# Mutating a nanobody against acylphosphatase

Target, acylphosphatase from Erysipelotrichia: MVRKYYIFKGRVQGVGFRFTMYREATRLNLTGWVKNLYDGDVEACIQGDEQSINRLLKAMQSGHFIRIESMDVEELEVLPSESSFEMKN

Starting nanobody, numbered sequentially along the chain: QVQLQESGGGLVQPGGSLRLSCAASGRISSRRFDSWFRQAPGKEREFVATADVGTGKTFYADSVQGRFTVSRDNAKNTVYLQMNSLKPEDTAVYYCAIFDIDSSNSLDEYWGQGTQVTVSS

Predicted starting complex, target first:
């Protein structure tokens, strides 16, 4: 069980990125949230099994019209009470 | 196996309204997302709206938030997109899409053929 914070850069807004992440996180039983930033980047917090997080990231890179050029990652403390994945905005 | 049929597109003046329908045939699970995408000429397909059938949550692209509403008629297996306060920038081919997660946790995608929406004075 890990919790990670991401900043995704590239063609990541307007292309169904947040919906794709919400869908895949739900399928993989991950918790957290995803939100657009004002500068065209996307931020997310993703919590759960590390292998499942890696599967989600792989699915995001294979998405139609999504192009992740880079991502910043930071490990955070787990939030044991978090039970869902949310699309914010 | 699953087929989607959109309808309701057309020509409308700015500020007008349209309702798109997407009728699904075939069997799909309750773990699914009923979604709308659109593609303007010379542009890439973009996300418009989705309904998570299992939770009832809905989500909209920022460009349509407050103007468009996704809804469902379970008895007819039909998803709708109510589009209000239409703008010329909403001109596009609109696609219905269903993302279905089966009992093996596999994702199946189903797409309609698209319906043209033109917003012009």
């Amino acid at each position: 069980m890990v919790r990670k914070y991401y900043i995704f850069k590239g063609r990541v807004q307007g292309v169904g990125f947040r919906f794709t992440m919400y869908r895949e996180a739900t399928r993989l039983n991950l918790t957290g949230w995803v939100k657009n930033l004002y500068d065209g980047d996307v931020e997310a917090c993703i919590q759960g099994d590390e292998q499942s997080i890696n599967r989600l990231l792989k699915a995001m890179q294979s998405g139609h019209f999504i192009r992740i050029e880079s991502m910043d990652v930071e490990e955070l403390e787990v939030l044991p009470s978090e039970s869902s994945f949310e699309m914010k905005n | 196996q699953v087929q989607l049929q959109e309808s309701g597109g057309g020509l409308v003046q700015p500020g007008g309204s349209l309702r798109l329908s997407c009728a699904a045939s075939g069997r799909i699970s309750s773990r699914r997302f009923d979604s709308w995408f659109r593609q303007a000429p010379g542009k890439e397909r973009e996300f418009v709206a989705t309904a998570d059938v299992g939770t009832g949550k809905t989500f909209y692209a920022d460009s349509v938030q407050g103007r468009f509403t996704v809804s469902r008629d379970n008895a007819k297996n039909t998803v709708y997109l109510q589009m209000n306060s239409l703008k010329p920038e909403d001109t596009a081919v609109y696609y219905c899409a269903i993302f279905d997660i089966d009992s093996s946790n596999s994702l199946d995608e189903y797409w309609g053929q698209g319906t043209q929406v033109t917003v012009s004075s």

All structures and effects on binding are computed estimates, untested by experiment.

## Round 1: Phe59Met, Phe99Glu, Leu107Pro

Q: Are Phe59Met, Phe99Glu and Leu107Pro together an upgrade for predicted binding?

A: No, they are a large downgrade, and the starting design stays the running best. Originally, CDR2's Phe59 rests against target Arg18 and Met87, while in CDR3, Phe99 meets target Phe19 and Arg23, and Leu107 also meets Arg23. The variant cannot be placed reliably on the target. Lost hydrophobic packing is a plausible cause, but no single mutation can be blamed.

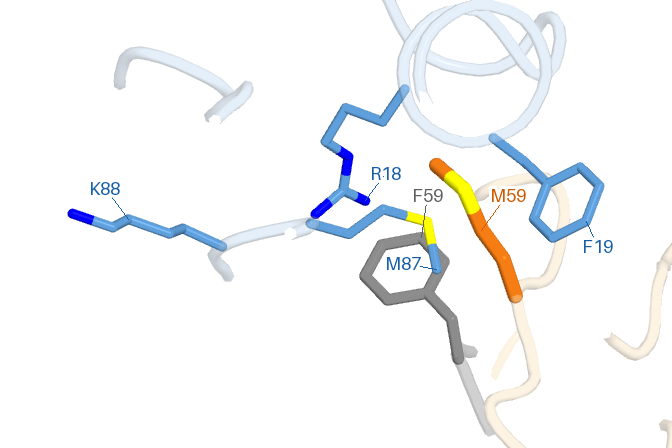
Phe59Met near target Arg18 and Met87, with the old side chain gray, the new one orange and target residues blue. These views use one predicted model apiece and draw its polar contacts as dashes; only those that persist from model to model count as bonds in the text.

## Round 2: Ser30Asp

Q: What is the predicted binding consequence of Ser30Asp?

A: Negligible. Neither serine nor aspartate at this CDR1 position keeps a contact with the target. The mutation is not carried forward.

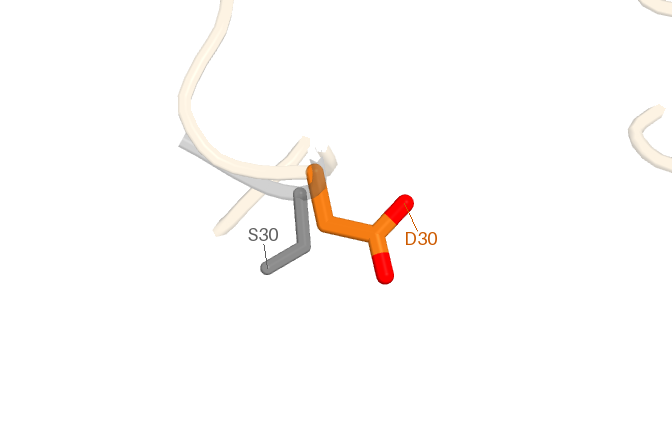
Ser30Asp, with no target residue near enough to draw.

## Round 3: Asn105Ser

Q: Does predicted binding drop with Asn105Ser?

A: No, it holds about steady, and Asn105 stays. In CDR3, serine gives up asparagine's packing and one hydrogen bond with target Arg27, but keeps the bond made by its own backbone. The asparagine side chain seems dispensable in this design.

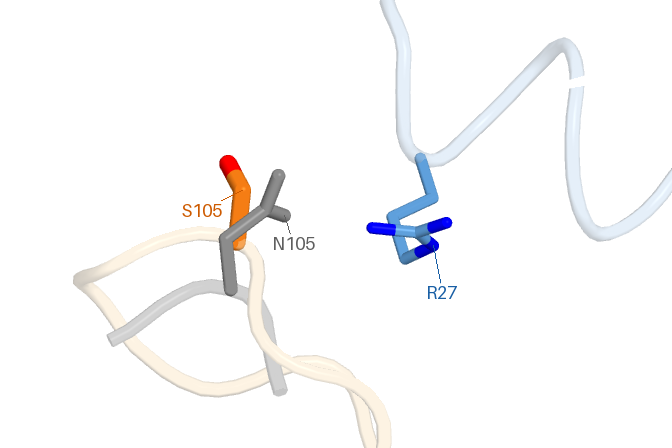
Asn105Ser beside target Arg27.

## Round 4: Leu107Phe

Q: Does Leu107Phe raise, lower or preserve modelled binding?

A: It lowers it, so Leu107 stays. Leucine touches target Arg23, and phenylalanine also reaches Glu24 and Arg27. However, binder Asn105 loses its hydrogen bond to the target's Arg27 backbone, suggesting that the bulky ring nudges CDR3 out of place.

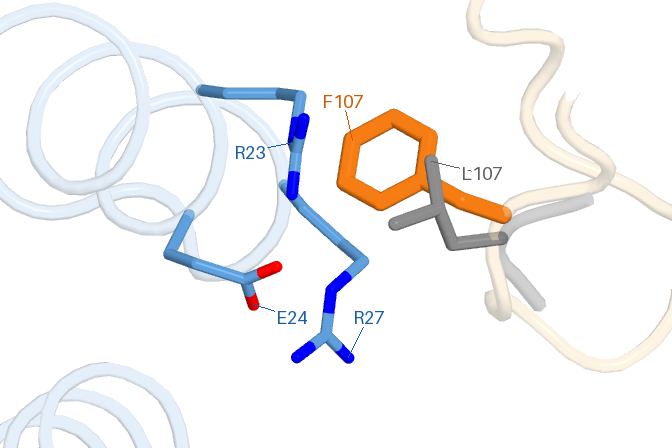
Leu107Phe with target Arg23, Glu24 and Arg27.

## Round 5: Phe33Leu, Phe99Tyr, Leu107Ile

Q: Do Phe33Leu, Phe99Tyr and Leu107Ile make a predicted upgrade over the running best?

A: Yes, and all three enter the new running best. Leu33 in CDR1 still packs against target Phe19, Tyr22 and Arg23, and Tyr99 against Phe19 and Arg23. Ile107 reaches target Arg27 as well as Arg23.

Elsewhere, binder Arg31 gains a hydrogen bond to the target's Thr26 backbone and binder Gln65 gains one to target Asn89, while binder Arg45 leaves target Phe65. These conservative mutations may seat the nanobody better on the target's helix, though their shares cannot be separated.

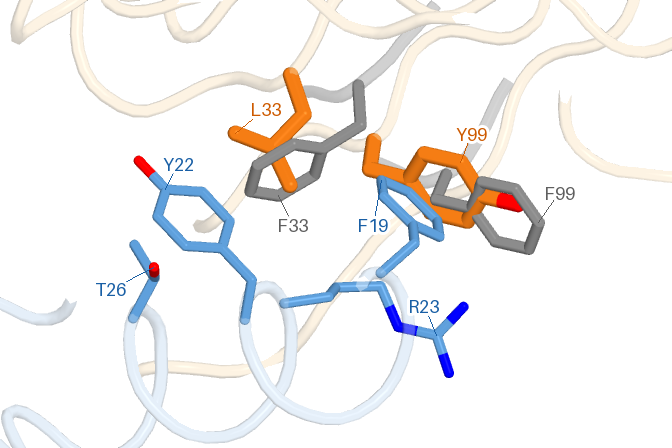
Phe33Leu and Phe99Tyr with target Phe19, Tyr22, Arg23 and Thr26.

## Round 6: Arg31Asn

Q: Briefly, what is the expected binding consequence of Arg31Asn?

A: A steep decline. Arg31 in CDR1 hydrogen-bonds to the backbone of target Thr26, whereas the asparagine variant has no dependable bound arrangement. The shorter, neutral side chain probably cannot span that gap. Arg31 stays.

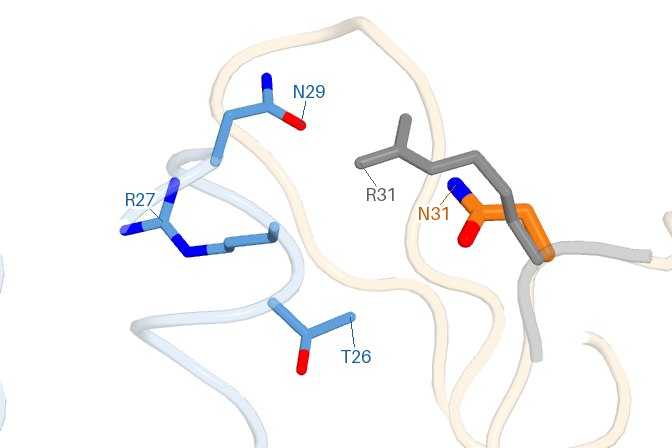
Arg31Asn laid onto the earlier design's pose, near target Thr26, Arg27 and Asn29.

## Round 7: Asn105Tyr

Q: Does computed binding drop with Asn105Tyr?

A: Yes, sharply, so Asn105 stays. Asparagine packs against target Arg27 and bonds to its backbone, while tyrosine holds no lasting contact. The salt bridge from binder Glu44 to target Arg11 also disappears. Since serine is tolerated in round 3, bulk is the likely problem.

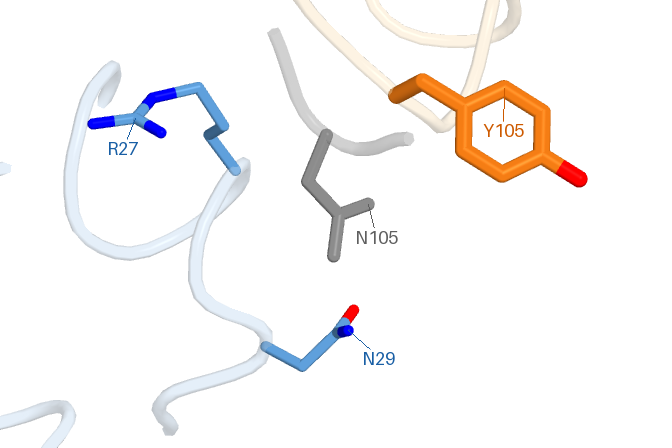
Asn105Tyr near target Arg27 and Asn29.

## Round 8: Leu33Phe, Asn105Gly, Ile107Leu

Q: Do Leu33Phe, Asn105Gly and Ile107Leu raise, lower or preserve predicted binding?

A: They lower it and are dropped. Phe33 adds contact with target Thr26, Leu107 keeps the same partners, and Gly105 holds target Arg27 only through its own backbone. Binder Arg45 regains target Phe65, but binder Gln65 loses target Asn89. Reversing two mutations from round 5 may undo the improved fit, although glycine's flexibility could also contribute.

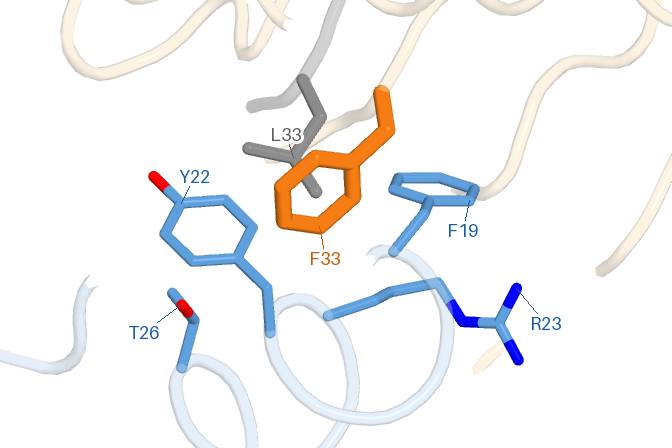
Leu33Phe with target Phe19, Tyr22, Arg23 and Thr26.

## Round 9: Ile101Trp

Q: Is Ile101Trp an upgrade over the running best for modelled binding?

A: No, it's a large downgrade, and Ile101 stays. This CDR3 isoleucine lies against target Arg27, and tryptophan adds Thr26. Yet binder Arg31 and Asn105 both lose their hydrogen bonds to the target backbone, and Asn105 loses its packing too. The large ring appears to crowd out its neighbours.

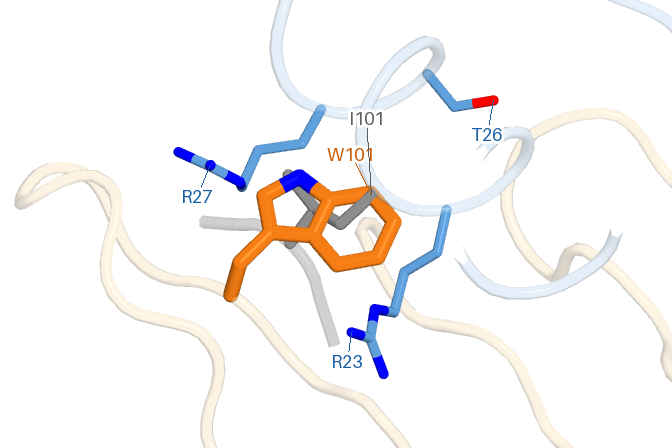
Ile101Trp with target Arg23, Thr26 and Arg27.

## Round 10: Lys57Asn, Asn105Ser, Asp108Tyr

Q: In short, how does predicted binding respond to Lys57Asn, Asn105Ser and Asp108Tyr?

A: With a large decline, so none is kept. In CDR2, Lys57's salt bridge to target Glu86 gives way to a faint contact with target Tyr22. Ser105 only grazes target Arg27, and Tyr108, replacing an unengaged CDR3 aspartate, merely brushes target Phe19 and Arg23. Binder Gln65 also loses target Asn89. The missing charge pair may matter, but it is not tested alone.

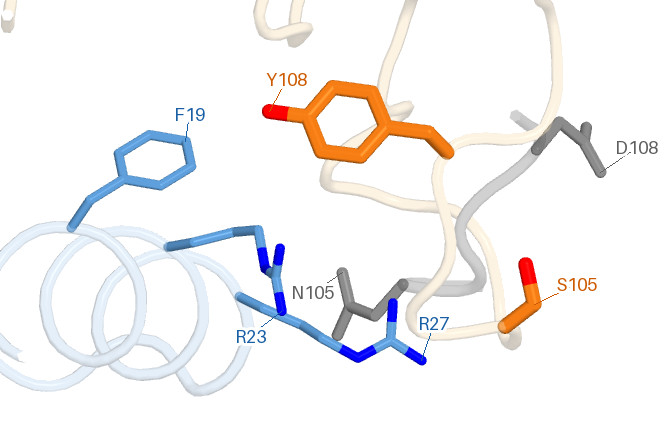
Asn105Ser and Asp108Tyr near target Phe19, Arg23 and Arg27, with the old binder laid onto the new pose.

## Round 11: Thr50Leu, Tyr99Arg, Ile107Arg

Q: Is binding expected to drop with Thr50Leu, Tyr99Arg and Ile107Arg?

A: Yes, steeply, and the running best stands. Before the change, CDR2's Thr50 touches target Phe19, Tyr99 meets Phe19 and Arg23, and Ile107 meets Arg23 and Arg27. Afterwards, no trustworthy complex emerges. The new arginines may be repelled by the target's own, and leucine may crowd its Phe19.

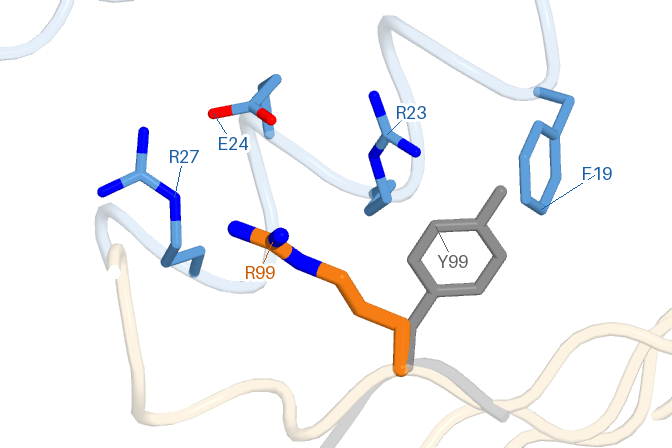
Tyr99Arg with target Phe19, Arg23, Glu24 and Arg27.

## Round 12: Ile101Val

Q: Does Ile101Val raise, lower or preserve computed binding?

A: It lowers it, so Ile101 stays. Both side chains lean on target Arg27, and the contacts alone do not explain the loss. Valine, one carbon smaller, may fill the space less completely.

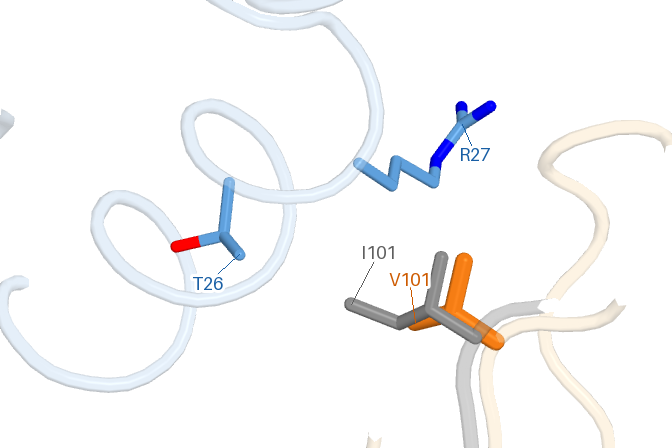
Ile101Val beside target Thr26 and Arg27.

## Round 13: Tyr99Gln, Ile101Ala, Glu109Asp

Q: Are Tyr99Gln, Ile101Ala and Glu109Asp a predicted upgrade for binding?

A: No, they are a severe downgrade and are discarded. In the running best, Tyr99 and Ile101 together cover target Phe19, Arg23 and Arg27, while CDR3's Glu109 only skims Arg23. The variant finds no convincing position on the target. Stripping two packing side chains seems a likelier cause than shortening the glutamate.

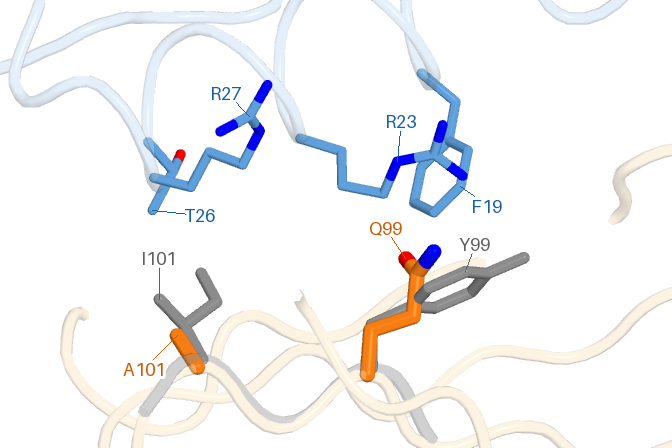
Tyr99Gln and Ile101Ala laid onto the earlier design's pose, with target Phe19, Arg23, Thr26 and Arg27.

## Round 14: Arg31Gln, Lys57Asn, Asn105Tyr

Q: In brief, what do Arg31Gln, Lys57Asn and Asn105Tyr mean for modelled binding?

A: A major decline, so none is kept. The original residues bond to the target's Thr26 backbone, Glu86 side chain and Arg27 backbone, respectively. With all three replaced, the nanobody's placement becomes uncertain. Asn105Tyr is very harmful by itself, so the cost of the other two is unclear.

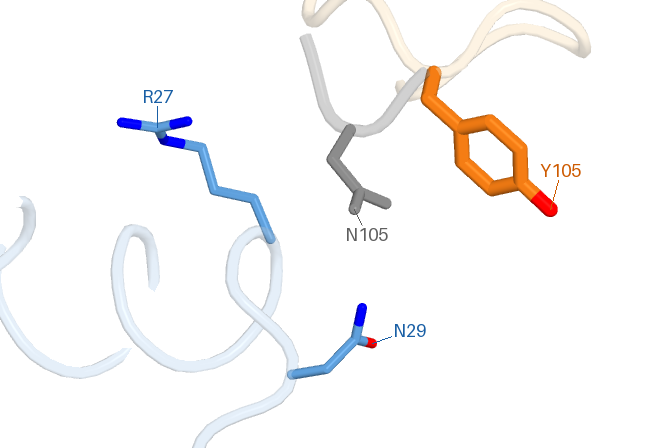
Asn105Tyr laid onto the earlier design's pose, near target Arg27 and Asn29.

## Round 15: Ile101Asp

Q: Does predicted binding drop with Ile101Asp?

A: Yes, heavily, and Ile101 stays. Its packing against target Arg27 gives way to an unreliable complex. Aspartate might seem a natural partner for arginine, but arginine also has a hydrocarbon stem, and this position apparently needs nonpolar contact.

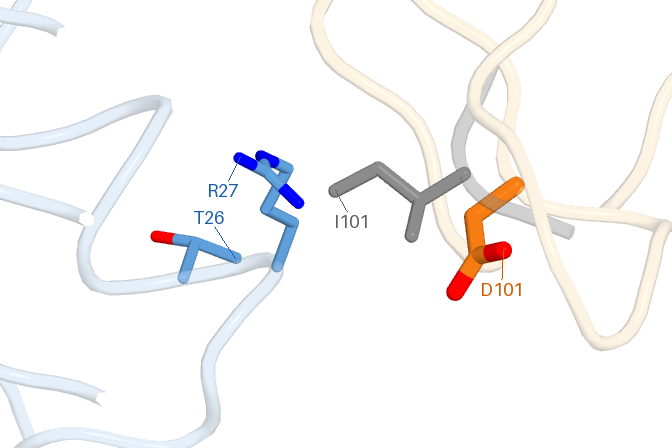
Ile101Asp laid onto the earlier design's pose, beside target Thr26 and Arg27.

## Round 16: Leu33Phe, Asn105Ser, Ile107Leu

Q: Do Leu33Phe, Asn105Ser and Ile107Leu raise, lower or preserve expected binding?

A: They lower it, leaving the running best unchanged. Phe33 again adds target Thr26, Leu107 keeps target Arg23 and Arg27, and Ser105 hardly reaches Arg27. As in round 8, binder Gln65 loses target Asn89. The repeat suggests that Leu33, Ile107 or both are useful, though position 105 changes each time too.

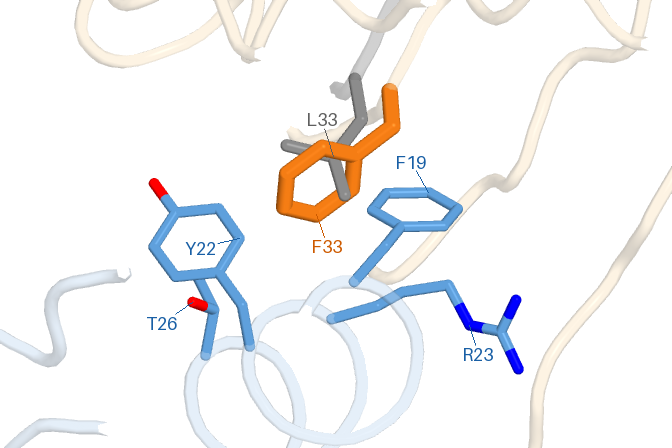
Leu33Phe among target Phe19, Tyr22, Arg23 and Thr26.

## Round 17: Ser35Met, Phe59Trp, Tyr99Glu

Q: Are Ser35Met, Phe59Trp and Tyr99Glu an upgrade for computed binding?

A: No, they are a large downgrade and are dropped. Beforehand, CDR1's Ser35 lightly touches target Phe19, Phe59 meets target Met87, and Tyr99 covers target Phe19 and Arg23. The variant has no well-defined docking position, like the one carrying Glu99 in round 1. That casts suspicion on the glutamate, although added bulk at 35 and 59 could also hurt.

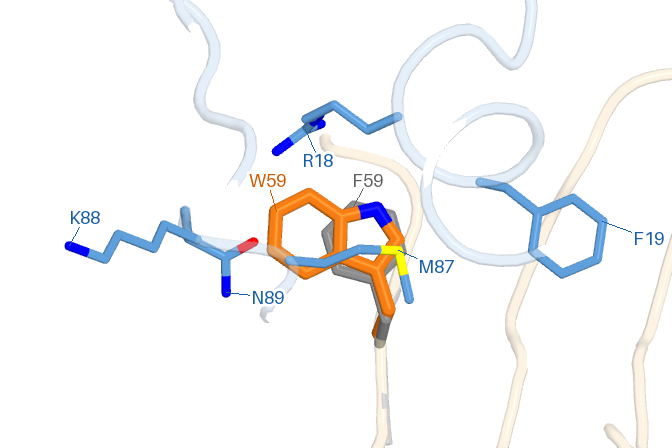
Phe59Trp laid onto the earlier design's pose, near target Arg18, Phe19 and Met87.

## Round 18: Thr50Pro, Lys57Arg, Phe59Tyr

Q: What is the predicted binding consequence of Thr50Pro, Lys57Arg and Phe59Tyr?

A: A sharp decline, and the running best stands. The three original CDR2 residues engage target Phe19, Glu86 and Met87, respectively, but the variant yields no credible complex. Proline lacks a backbone NH and may distort the strand at position 50, though this round cannot separate the mutations.

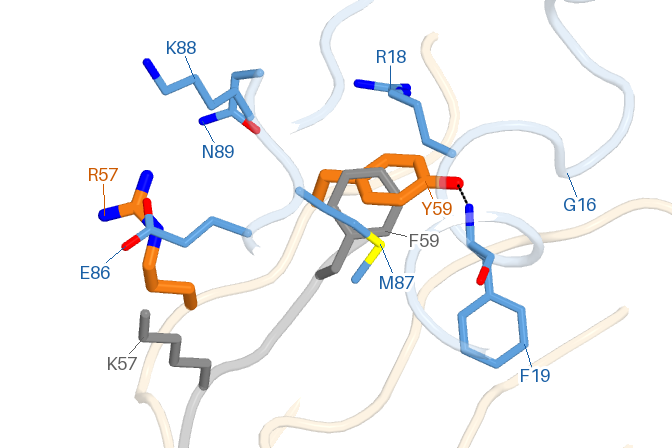
Phe59Tyr and Lys57Arg near target Arg18, Phe19, Glu86 and Met87.

## Round 19: Phe59Tyr

Q: Does modelled binding drop with Phe59Tyr alone?

A: No, it climbs, and this variant becomes the running best. Tyrosine keeps the contact with target Met87, adds packing against target Tyr22 and hydrogen-bonds to target Glu86. Its hydroxyl seems to supply a polar link without sacrificing the ring's fit. The loss in round 18 therefore probably involves Thr50Pro, Lys57Arg or both.

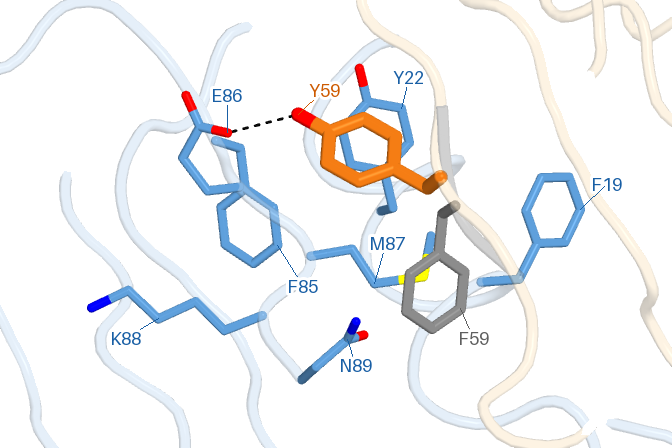
Phe59Tyr with target Tyr22, Glu86 and Met87.

## The design with Phe33Leu, Phe59Tyr, Phe99Tyr and Leu107Ile

The overall best combines the mutations of rounds 5 and 19. Its interface is confidently modelled, and it is predicted to bind far better than the start.

Final sequence: QVQLQESGGGLVQPGGSLRLSCAASGRISSRRLDSWFRQAPGKEREFVATADVGTGKTYYADSVQGRFTVSRDNAKNTVYLQMNSLKPEDTAVYYCAIYDIDSSNSIDEYWGQGTQVTVSS

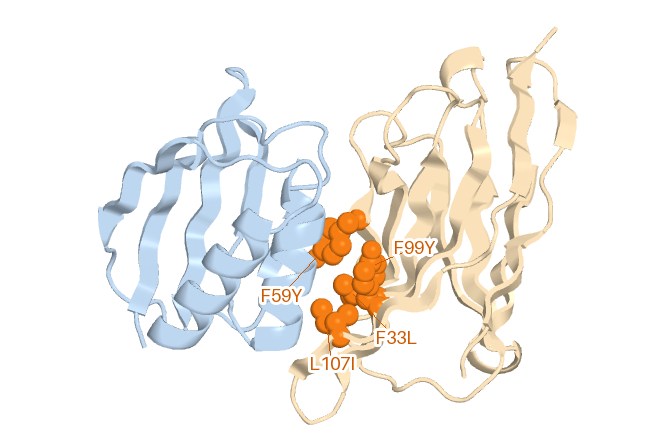
The final complex, with the target pale blue, the binder pale orange and side chains that differ from the start as orange spheres.

## What this target wants from a binder

The predictions favor closely fitted, largely nonpolar packing along the target helix bearing Phe19, Tyr22, Arg23, Thr26 and Arg27. The binder supplies leucine at 33, an aromatic ring at 99 and isoleucines at 101 and 107, while its Phe37, Phe47 and Thr50 gather around target Phe19. The evidence is clearest at 101, where smaller, larger and charged replacements each fare worse. The gains at 33, 99 and 107 are seen only as a group.

Around that core, the predictions favor polar links with the right reach: a long arginine at binder position 31 for the target's Thr26 and Arg27 backbone, a compact residue such as asparagine at 105, and tyrosine at 59 joining Lys57 at target Glu86. The final model also pairs binder Glu44, Asp52, Asp62 and Gln65 with target Arg11, Tyr22, Arg18 and Asn89, respectively, though no mutation tests these.

The predictions disfavor large rings at binder positions 101, 105 and 107, shortening Arg31 to asparagine, and variants that put charge in place of CDR3's packing residues. Touching more of the target brings no predicted gain here when neighbouring hydrogen bonds are lost in exchange.